Engineer: An arginine on a target helix sits surrounded by both antibody chains. The target is a bacterial tetratricopeptide repeat protein, and the binder is an antibody Fv.

Target: MIRRVATVVVALALLGCSCAGREASKAIEKADRAYQAEQYDQARAGYEEVLRRWPNSDAAIRAEEGLERLAKVGATPTPDSP

Starting Fv: VH: QVQLQESGAELVRPGASVKLSCKASGYTYGNNEINWVKQRPGQGLEWIGNIDLDSGDTNYNQKFKDKATLTVDKSSNTAYIQLSSPTSEDSAVYYCTRLYLGIFYWGQGTTLTVSA VL: DIQLTQSPALMSASPGEKVTMTCSASSSVHLLYWYQQKPRSSPKPWIYLKSNLVSGVPARFSGSGSGTSYSLTISSMEAEDAATYYCQQESQYRLTFGGGTKLELK

Predicted structure:
Amino acid sequence: MIRRVATVVVALALLGCSCAGREASKAIEKADRAYQAEQYDQARAGYEEVLRRWPNSDAAIRAEEGLERLAKVGATPTPDSP
Amino acid sequence: QVQLQESGAELVRPGASVKLSCKASGYTYGNNEINWVKQRPGQGLEWIGNIDLDSGDTNYNQKFKDKATLTVDKSSNTAYIQLSSPTSEDSAVYYCTRLYLGIFYWGQGTTLTVSA
Amino acid sequence: DIQLTQSPALMSASPGEKVTMTCSASSSVHLLYWYQQKPRSSPKPWIYLKSNLVSGVPARFSGSGSGTSYSLTISSMEAEDAATYYCQQESQYRLTFGGGTKLELK
């Protein structure tokens, strides 16, 4: 009886984490697609949003790496950029 | 181009309600929040809270939850901060600031003076 | 909320000296920013995303750090660098600021 209840609780917790992980994965994949398309402003904004919204996710690690790549390409933000 | 235009300096008596504005212009990439920051003379920067100009969703610093009310006029892209029952402790420069492509841009600041 | 502690609160440096100031976070941060503020002026964006200089910021400035420990360095002090410097973070749309480091010309 008790072991079955514990198993159900663990399964529900994993499902909740999976939903949040799916949203973060969609967001980081979208940002990476913008980077691949050389839409660097859009990519930067996407990576920043991942870091803002899901700072403890695996996607946040990828987002930091994406921002590092953008710095290396010399794509720095400017106030007057269209 | 990102621009934040704040309302002019204000001098009020204690208890008189005051509402400051911050008009935002320029393109955003889906991030459309305005943050409000307080700075008393000779003091540091305190985050008051923010409001999303599109949704009206707010986040408040707990310290300011009973002092400040953030609102938005979406048609004019303007954020407002209303200060309830102002006292001399509310005398400060109030800044608005917005994230755009890795940089927080700042308005010029509005000086509020609450006279005794 | 994540607390930022800047150190020292006040320092001075002569022209040509190397300057280093620190910003410590109560927990790990990803989005860290630095501002320069002079009297009667708004804070000016100075360093964004830990180590990137805002356009127009002199190359003698640099930012470094990760996790909970960050620093701003001036390789060679100039008179115009006298100002108060603030660090700031954002996590889950909430901002916090350090208490500031006032840098004076000696």
């Amino acid at each position: 009886m008790i072991r079955r209840v514990a198993t159900v609780v663990v399964a529900l917790a994993l499902l909740g984490c999976s939903c949040a992980g799916r949203e973060a994965s969609k967001a980081i994949e979208k940002a990476d697609r913008a980077y691949q398309a050389e839409q660097y402003d859009q990519a930067r904004a996407g990576y920043e949003e991942v870091l803002r919204r899901w700072p403890n996710s695996d996607a946040a690690i990828r987002a930091e790496e994406g921002l590092e790549r953008l710095a290396k390409v010399g794509a720095t933000p400017t106030p007057d950029s269209p | 181009q990102v621009q934040l235009q704040e309302s002019g300096a204000e001098l009020v008596r204690p208890g008189a309600s005051v509402k400051l504005s911050c008009k935002a212009s320029g393109y955003t990439y889906g991030n459309n929040e305005i943050n409000w920051v307080k700075q008393r003379p000779g003091q540091g920067l305190e985050w008051i809270g923010n409001i999303d100009l599109d949704s009206g969703d707010t986040n408040y610093n707990q310290k300011f939850k009973d002092k400040a009310t953030l609102t938005v006029d979406k048609s004019s892209n303007t954020a407002y901060i209303q200060l309830s029952s102002p006292t001399s402790e509310d005398s400060a420069v109030y800044y608005c600031t917005r994230l755009y492509l890795g940089i927080f841009y700042w308005g010029q600041g509005t000086t509020l003076t609450v006279s005794a | 909320d994540i607390q930022l502690t800047q150190s020292p609160a006040l320092m001075s440096a002569s022209p040509g000296e190397k300057v280093t100031m620190t910003c410590s976070a109560s927990s790990s941060v990803h989005l860290l920013y630095w501002y320069q503020q002079k009297p009667r002026s708004s804070p000016k964006p100075w360093i964004y995303l830990k180590s990137n200089l805002v356009s127009g910021v002199p190359a003698r400035f640099s930012g470094s750090g990760s996790g909970t420990s960050y620093s701003l360095t001036i390789s060679s002090m100039e008179a115009e660098d006298a100002a108060t410097y603030y660090c700031q973070q954002e996590s889950q749309y909430r901002l916090t600021f350090g208490g500031g480091t006032k840098l004076e010309l000696k």

Analyst: That is target R52, numbering sequentially along each chain. It forms salt bridges with heavy-chain E33 and light-chain E90. All structures here are computer models, and the binding outcomes are predicted from them, not measured. Each mutant is compared with the reference, the best design so far.

Engineer: Heavy-chain L99 in CDR-H3 rests against that arginine. What does L99I do?

Analyst: It is expected to hurt. Isoleucine only grazes target R52, perhaps because branching nearer the backbone changes its reach.

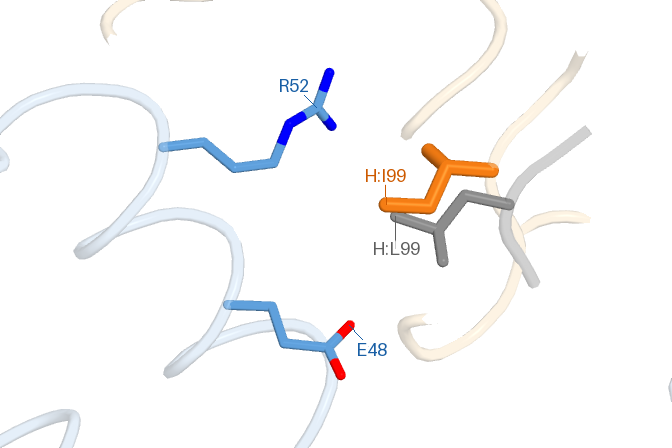
Heavy-chain L99I near target E48 and R52, with the old side chain gray, the new one orange and target residues blue. Only one of the repeated predictions is pictured each time, with dashes for its possible hydrogen bonds; a bond that most other predictions lack is treated as absent in the text.

Engineer: Heavy-chain Y29 in CDR-H1 lies against target D41, Q42 and A45. What about Y29L?

Analyst: No real change is expected, so the reference stays. Leucine lets go of Q42 but still covers D41 and A45, which apparently suffices.

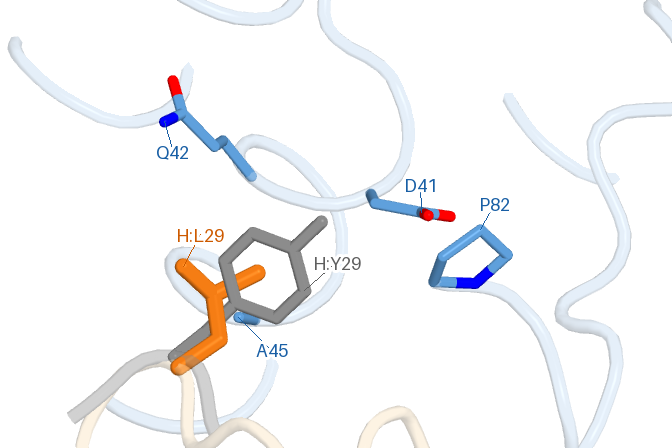
Heavy-chain Y29L with target D41, Q42 and A45.

Engineer: And light-chain L31F, where the CDR-L1 leucine touches target L51 and R52?

Analyst: That one is expected to hurt. The ring additionally reaches target E48 and L67, but heavy-chain L99 leaves R52 and light-chain Y93 loses its hydrogen bond to target E49. The bulk probably disturbs its neighbors.

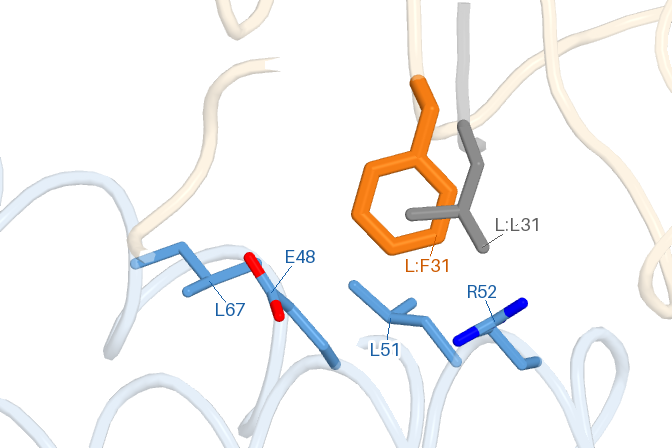
Light-chain L31F with target E48, L51, R52 and L67.

Engineer: Consider heavy-chain L101W with light-chain L32F/V54A/Q92Y. Heavy-chain L101 touches target D41. Light-chain Q92 meets target P55 and bonds backbone to backbone with R52, while L32 and V54 have no lasting contact.

Analyst: Together they are expected to help, and this mutant becomes the reference. The pose shifts. Heavy-chain W101 spreads across target Y40, D41, R44, L70 and the A75 to P77 loop, and hydrogen-bonds to D41 and, through its backbone, E48. Light-chain Y92 keeps the old contacts and adds a hydrogen bond to target N56, while F32 and A54 stay off the target. Broader aromatic coverage is a plausible reason, but no single mutation can take the credit.

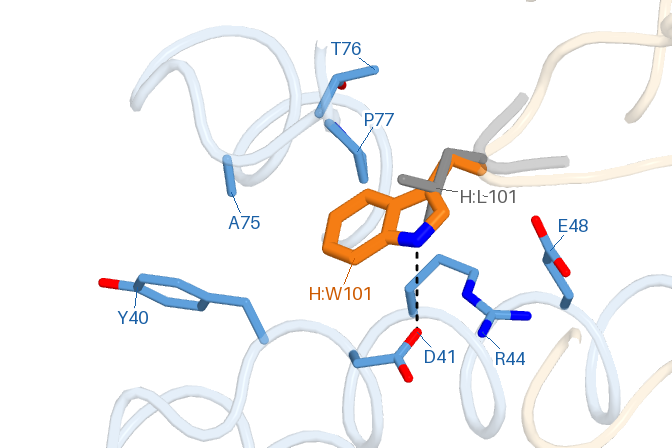
Heavy-chain L101W with target Y40, D41, R44 and P77, the old binder overlaid on the new pose.

Engineer: Heavy-chain L99 now touches target E48 as well as R52. How does L99I fare in this setting?

Analyst: Here it is expected to make little difference and isn't kept. Isoleucine merely brushes E48, but the pose moves and light-chain Y93 regains target E49, which may compensate.

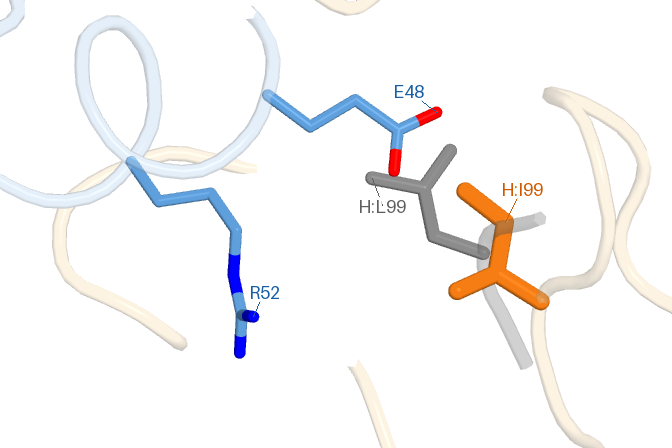
Heavy-chain L99I with target E48 and R52.

Engineer: Light-chain Y93 in CDR-L3 leans on target R52 and R53. What happens with Y93D?

Analyst: The mutation is expected to hurt, even though aspartate forms salt bridges with both arginines. The pose shifts, and heavy-chain Y29 and N31 lose hydrogen bonds. A ring against the arginines may be worth more than charge pairs that compete with water.

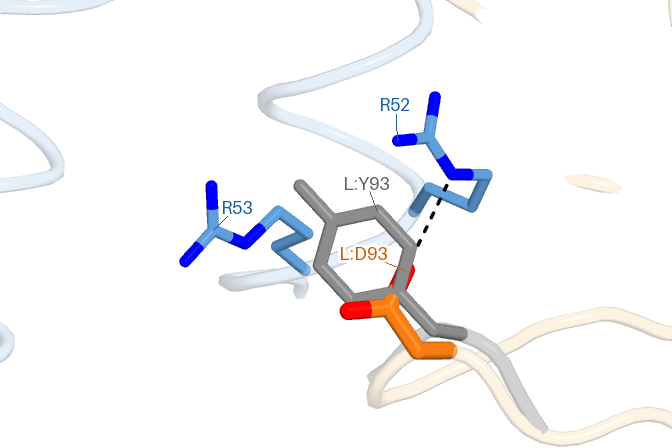
Light-chain Y93D with target R52 and R53, the old binder overlaid on the new pose.

Engineer: Light-chain E90, in the same loop, presses against target R52 and pairs with its charge. What about E90D?

Analyst: This is expected to help, and it joins the reference. Aspartate keeps both interactions, and light-chain L31 regains contact with R52. The shorter acid may seat the arginine more snugly.

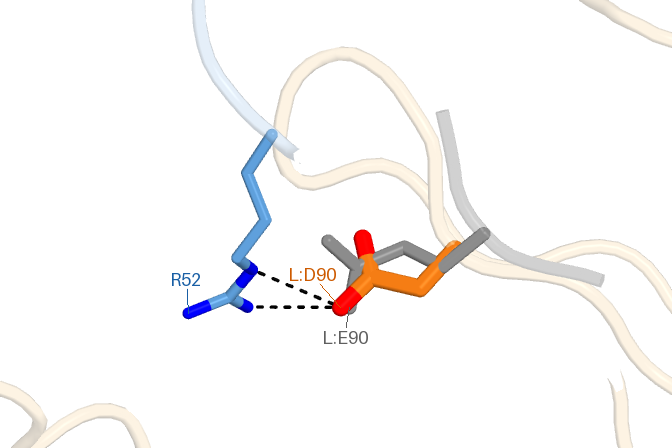
Light-chain E90D with target R52.

Engineer: Take heavy-chain Y29F/E33D with light-chain N52S/Y93S. Heavy-chain Y29 covers target D41, Q42 and A45, its backbone bonding to R44, and E33 pairs with target R52. Light-chain Y93 lies on target R52 and R53, while light-chain N52 has no steady partner.

Analyst: The combination is expected to hurt badly. In a shifted pose, heavy-chain D33 loses the salt bridge and F29 retains only target D41. Light-chain S93 trades ring packing for a hydrogen bond to R52, and light-chain S52 stays clear. Loosening the hold on the arginine is a likely cause, though the blame can't be divided.

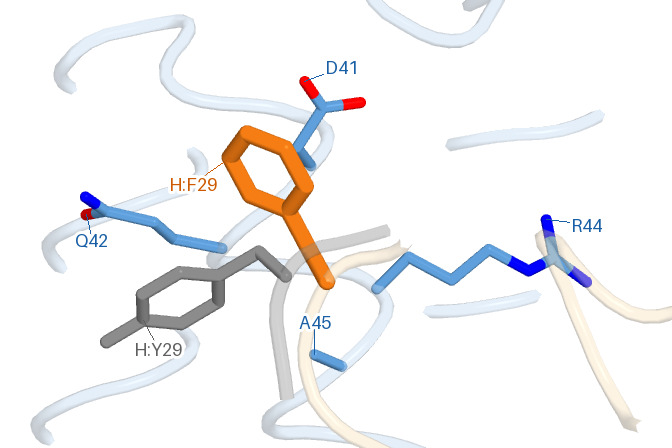
Heavy-chain Y29F with target D41, Q42, R44 and A45.

Engineer: What about light-chain Y92G? That tyrosine touches target P55, hydrogen-bonds to N56 and has the backbone link to R52.

Analyst: Removing the side chain is expected to hurt. Only the backbone link survives. The ring's fit against proline and the bond to N56 probably matter, and glycine may also loosen the loop.

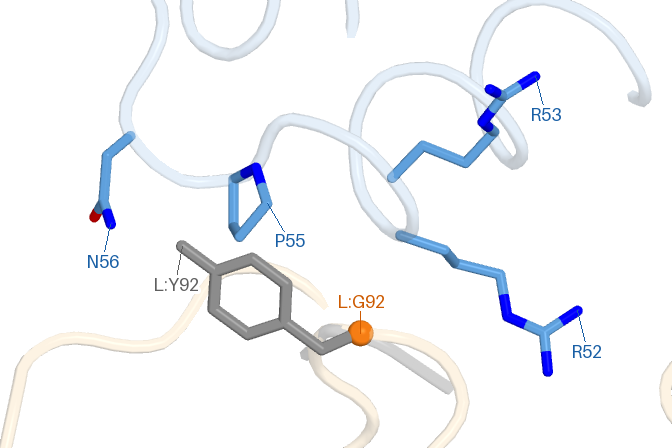
Light-chain Y92G with target R52, R53, P55 and N56.

Engineer: Heavy-chain N32 in CDR-H1 has no steady target contact. Does N32D matter?

Analyst: It is expected to be neutral and isn't carried forward. Aspartate finds no partner either, and some contacts elsewhere lapse without evident cost.

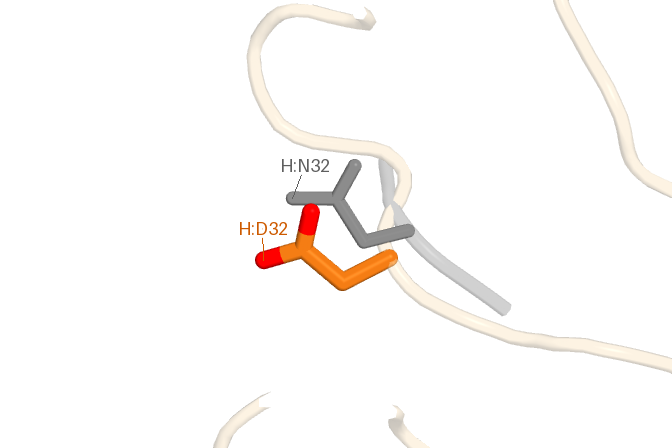
Heavy-chain N32D, with no target residue close enough to draw.

Engineer: Light-chain L49 in CDR-L2 touches target L67. What does L49W do?

Analyst: Tryptophan is expected to help, giving a new reference. It spans target R44, L67 and A71, and heavy-chain Y100 now engages target D41 and R44. The large ring seems to fill space between the target's helices and may support the neighboring heavy-chain loop.

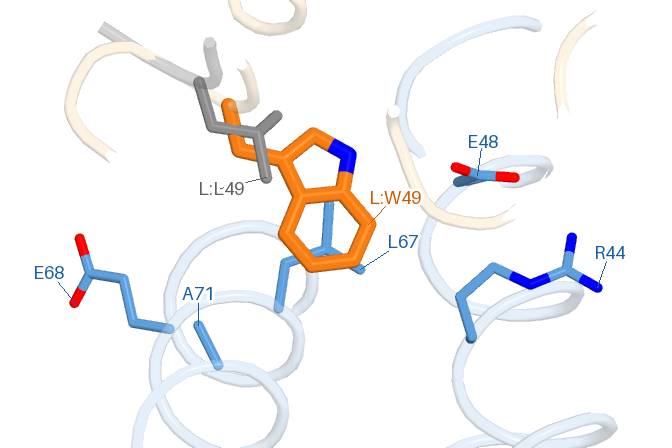
Light-chain L49W with target R44, L67 and A71.

Engineer: From that tryptophan, lying across target R44, L67 and A71, what about light-chain W49V?

Analyst: Valine is expected to hurt. It hardly reaches L67, and heavy-chain Y100 loses target D41. The side chain is probably too small to bridge the gap.

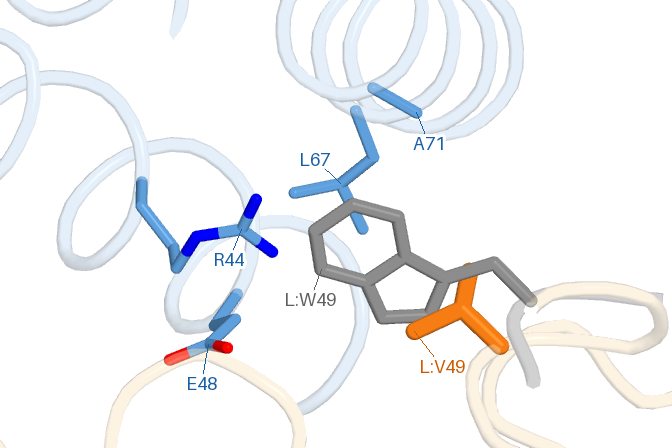
Light-chain W49V with target R44, L67 and A71.

Engineer: Heavy-chain Y27 in CDR-H1 now rests on target D80, near the chain's end. And Y27W?

Analyst: Binding is expected to stay about level, so tyrosine remains. A backbone hydrogen bond to D80 replaces the packing, suggesting that this edge gains little from a larger ring.

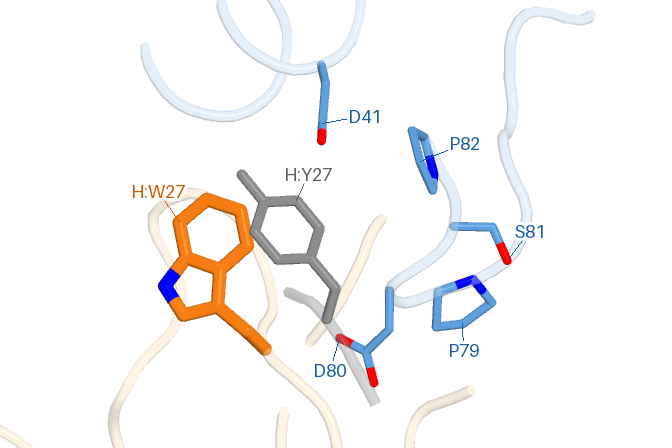
Heavy-chain Y27W with target P79, D80, S81 and P82.

Engineer: Heavy-chain Y100 lies against target D41 and R44 and hydrogen-bonds to D41. What about Y100R?

Analyst: The swap is expected to hurt. Arginine makes no stable contact, and heavy-chain W101 loses its own bond to D41. Target R44 may repel the added positive charge despite the nearby acid.

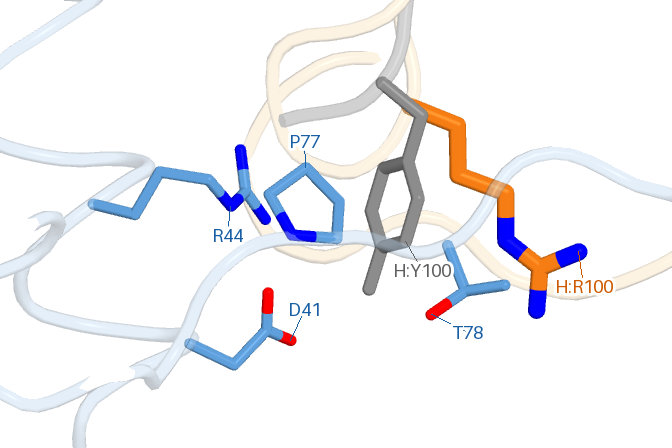
Heavy-chain Y100R with target D41, R44, P77 and T78.

Engineer: Light-chain K50 in CDR-L2 forms a salt bridge with target E64. How does K50M fare?

Analyst: It is expected to hurt. Methionine still touches E64 but cannot pair with its charge, the likely cost. Heavy-chain Y100 also loses target D41 and R44.

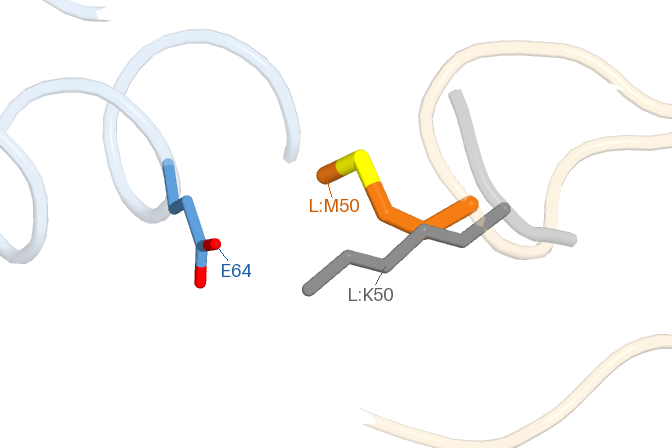
Light-chain K50M with target E64.

Engineer: Back at light-chain W49 and its contacts with target R44, L67 and A71, what does W49F do?

Analyst: Phenylalanine is expected to hurt. It touches target E64 and L67 but misses R44 and A71, and heavy-chain Y100 loses its packing. Being aromatic seems insufficient without tryptophan's span.

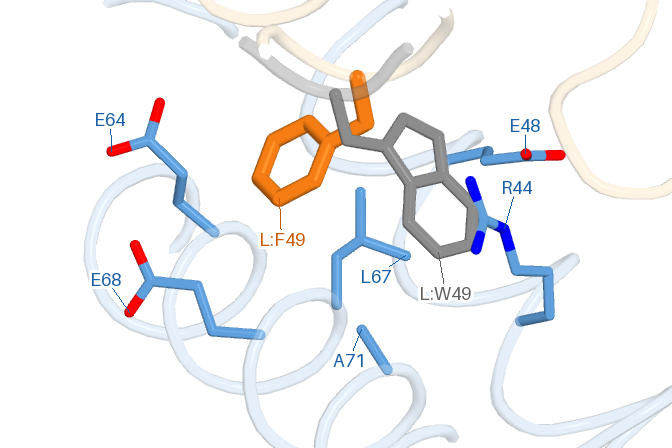
Light-chain W49F with target R44, E64, L67 and A71.

Engineer: And heavy-chain Y29R? The tyrosine still covers target D41, Q42 and A45, with its backbone bond to R44.

Analyst: The expected effect is negligible, and the reference stands. Arginine preserves those contacts and adds a salt bridge to D41, but heavy-chain Y100 stops packing there, possibly canceling the gain.

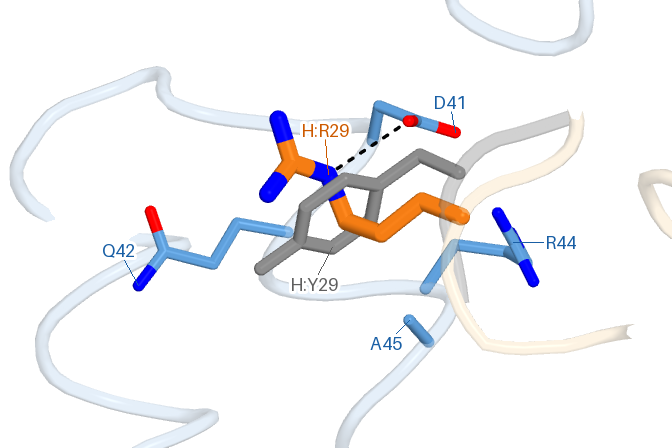
Heavy-chain Y29R with target D41, Q42, R44 and A45.

Engineer: Which design comes out best overall?

Analyst: The one carrying heavy-chain L101W and light-chain L32F/L49W/V54A/E90D/Q92Y. It is predicted to bind far better than the start, and its interface is modeled with confidence.

Final Fv: VH: QVQLQESGAELVRPGASVKLSCKASGYTYGNNEINWVKQRPGQGLEWIGNIDLDSGDTNYNQKFKDKATLTVDKSSNTAYIQLSSPTSEDSAVYYCTRLYWGIFYWGQGTTLTVSA VL: DIQLTQSPALMSASPGEKVTMTCSASSSVHLFYWYQQKPRSSPKPWIYWKSNLASGVPARFSGSGSGTSYSLTISSMEAEDAATYYCQQDSYYRLTFGGGTKLELK

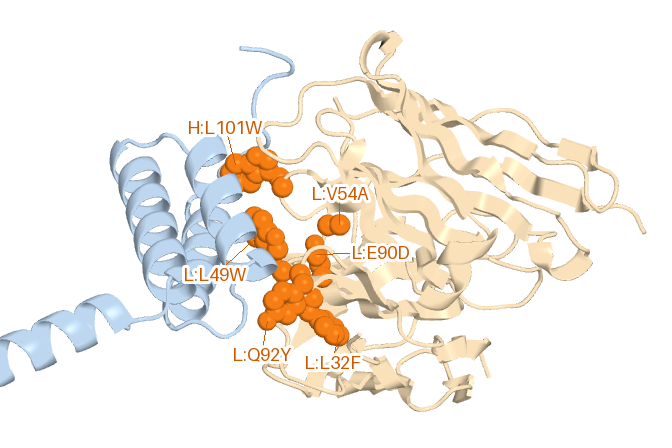
The final complex, target pale blue and binder pale orange, with side chains that differ from the start as orange spheres.

Engineer: So what does this target want from a binder?

Analyst: The predictions favor enclosing target R52 with acids and packing, using heavy-chain E33 and light-chain D90, L31 and Y93. Light-chain Y92 extends that patch to target P55 and N56, while light-chain H30 and the positive K50 meet target E64.

They also favor large aromatics around target D41, R44, L67, L70 and A71: tryptophan at light-chain 49, tyrosine at heavy-chain 100, and tryptophan at heavy-chain 101, although that mutation is never assessed alone. Heavy-chain 27, 29 and 32 tolerate the single mutations tried without gaining from them.

The predictions argue against phenylalanine at light-chain 31, smaller side chains at light-chain 49, glycine at light-chain 92 and an uncharged residue at light-chain 50. They also discourage trading the tyrosines at light-chain 93 or heavy-chain 100 for charged residues, even with an opposite charge close by.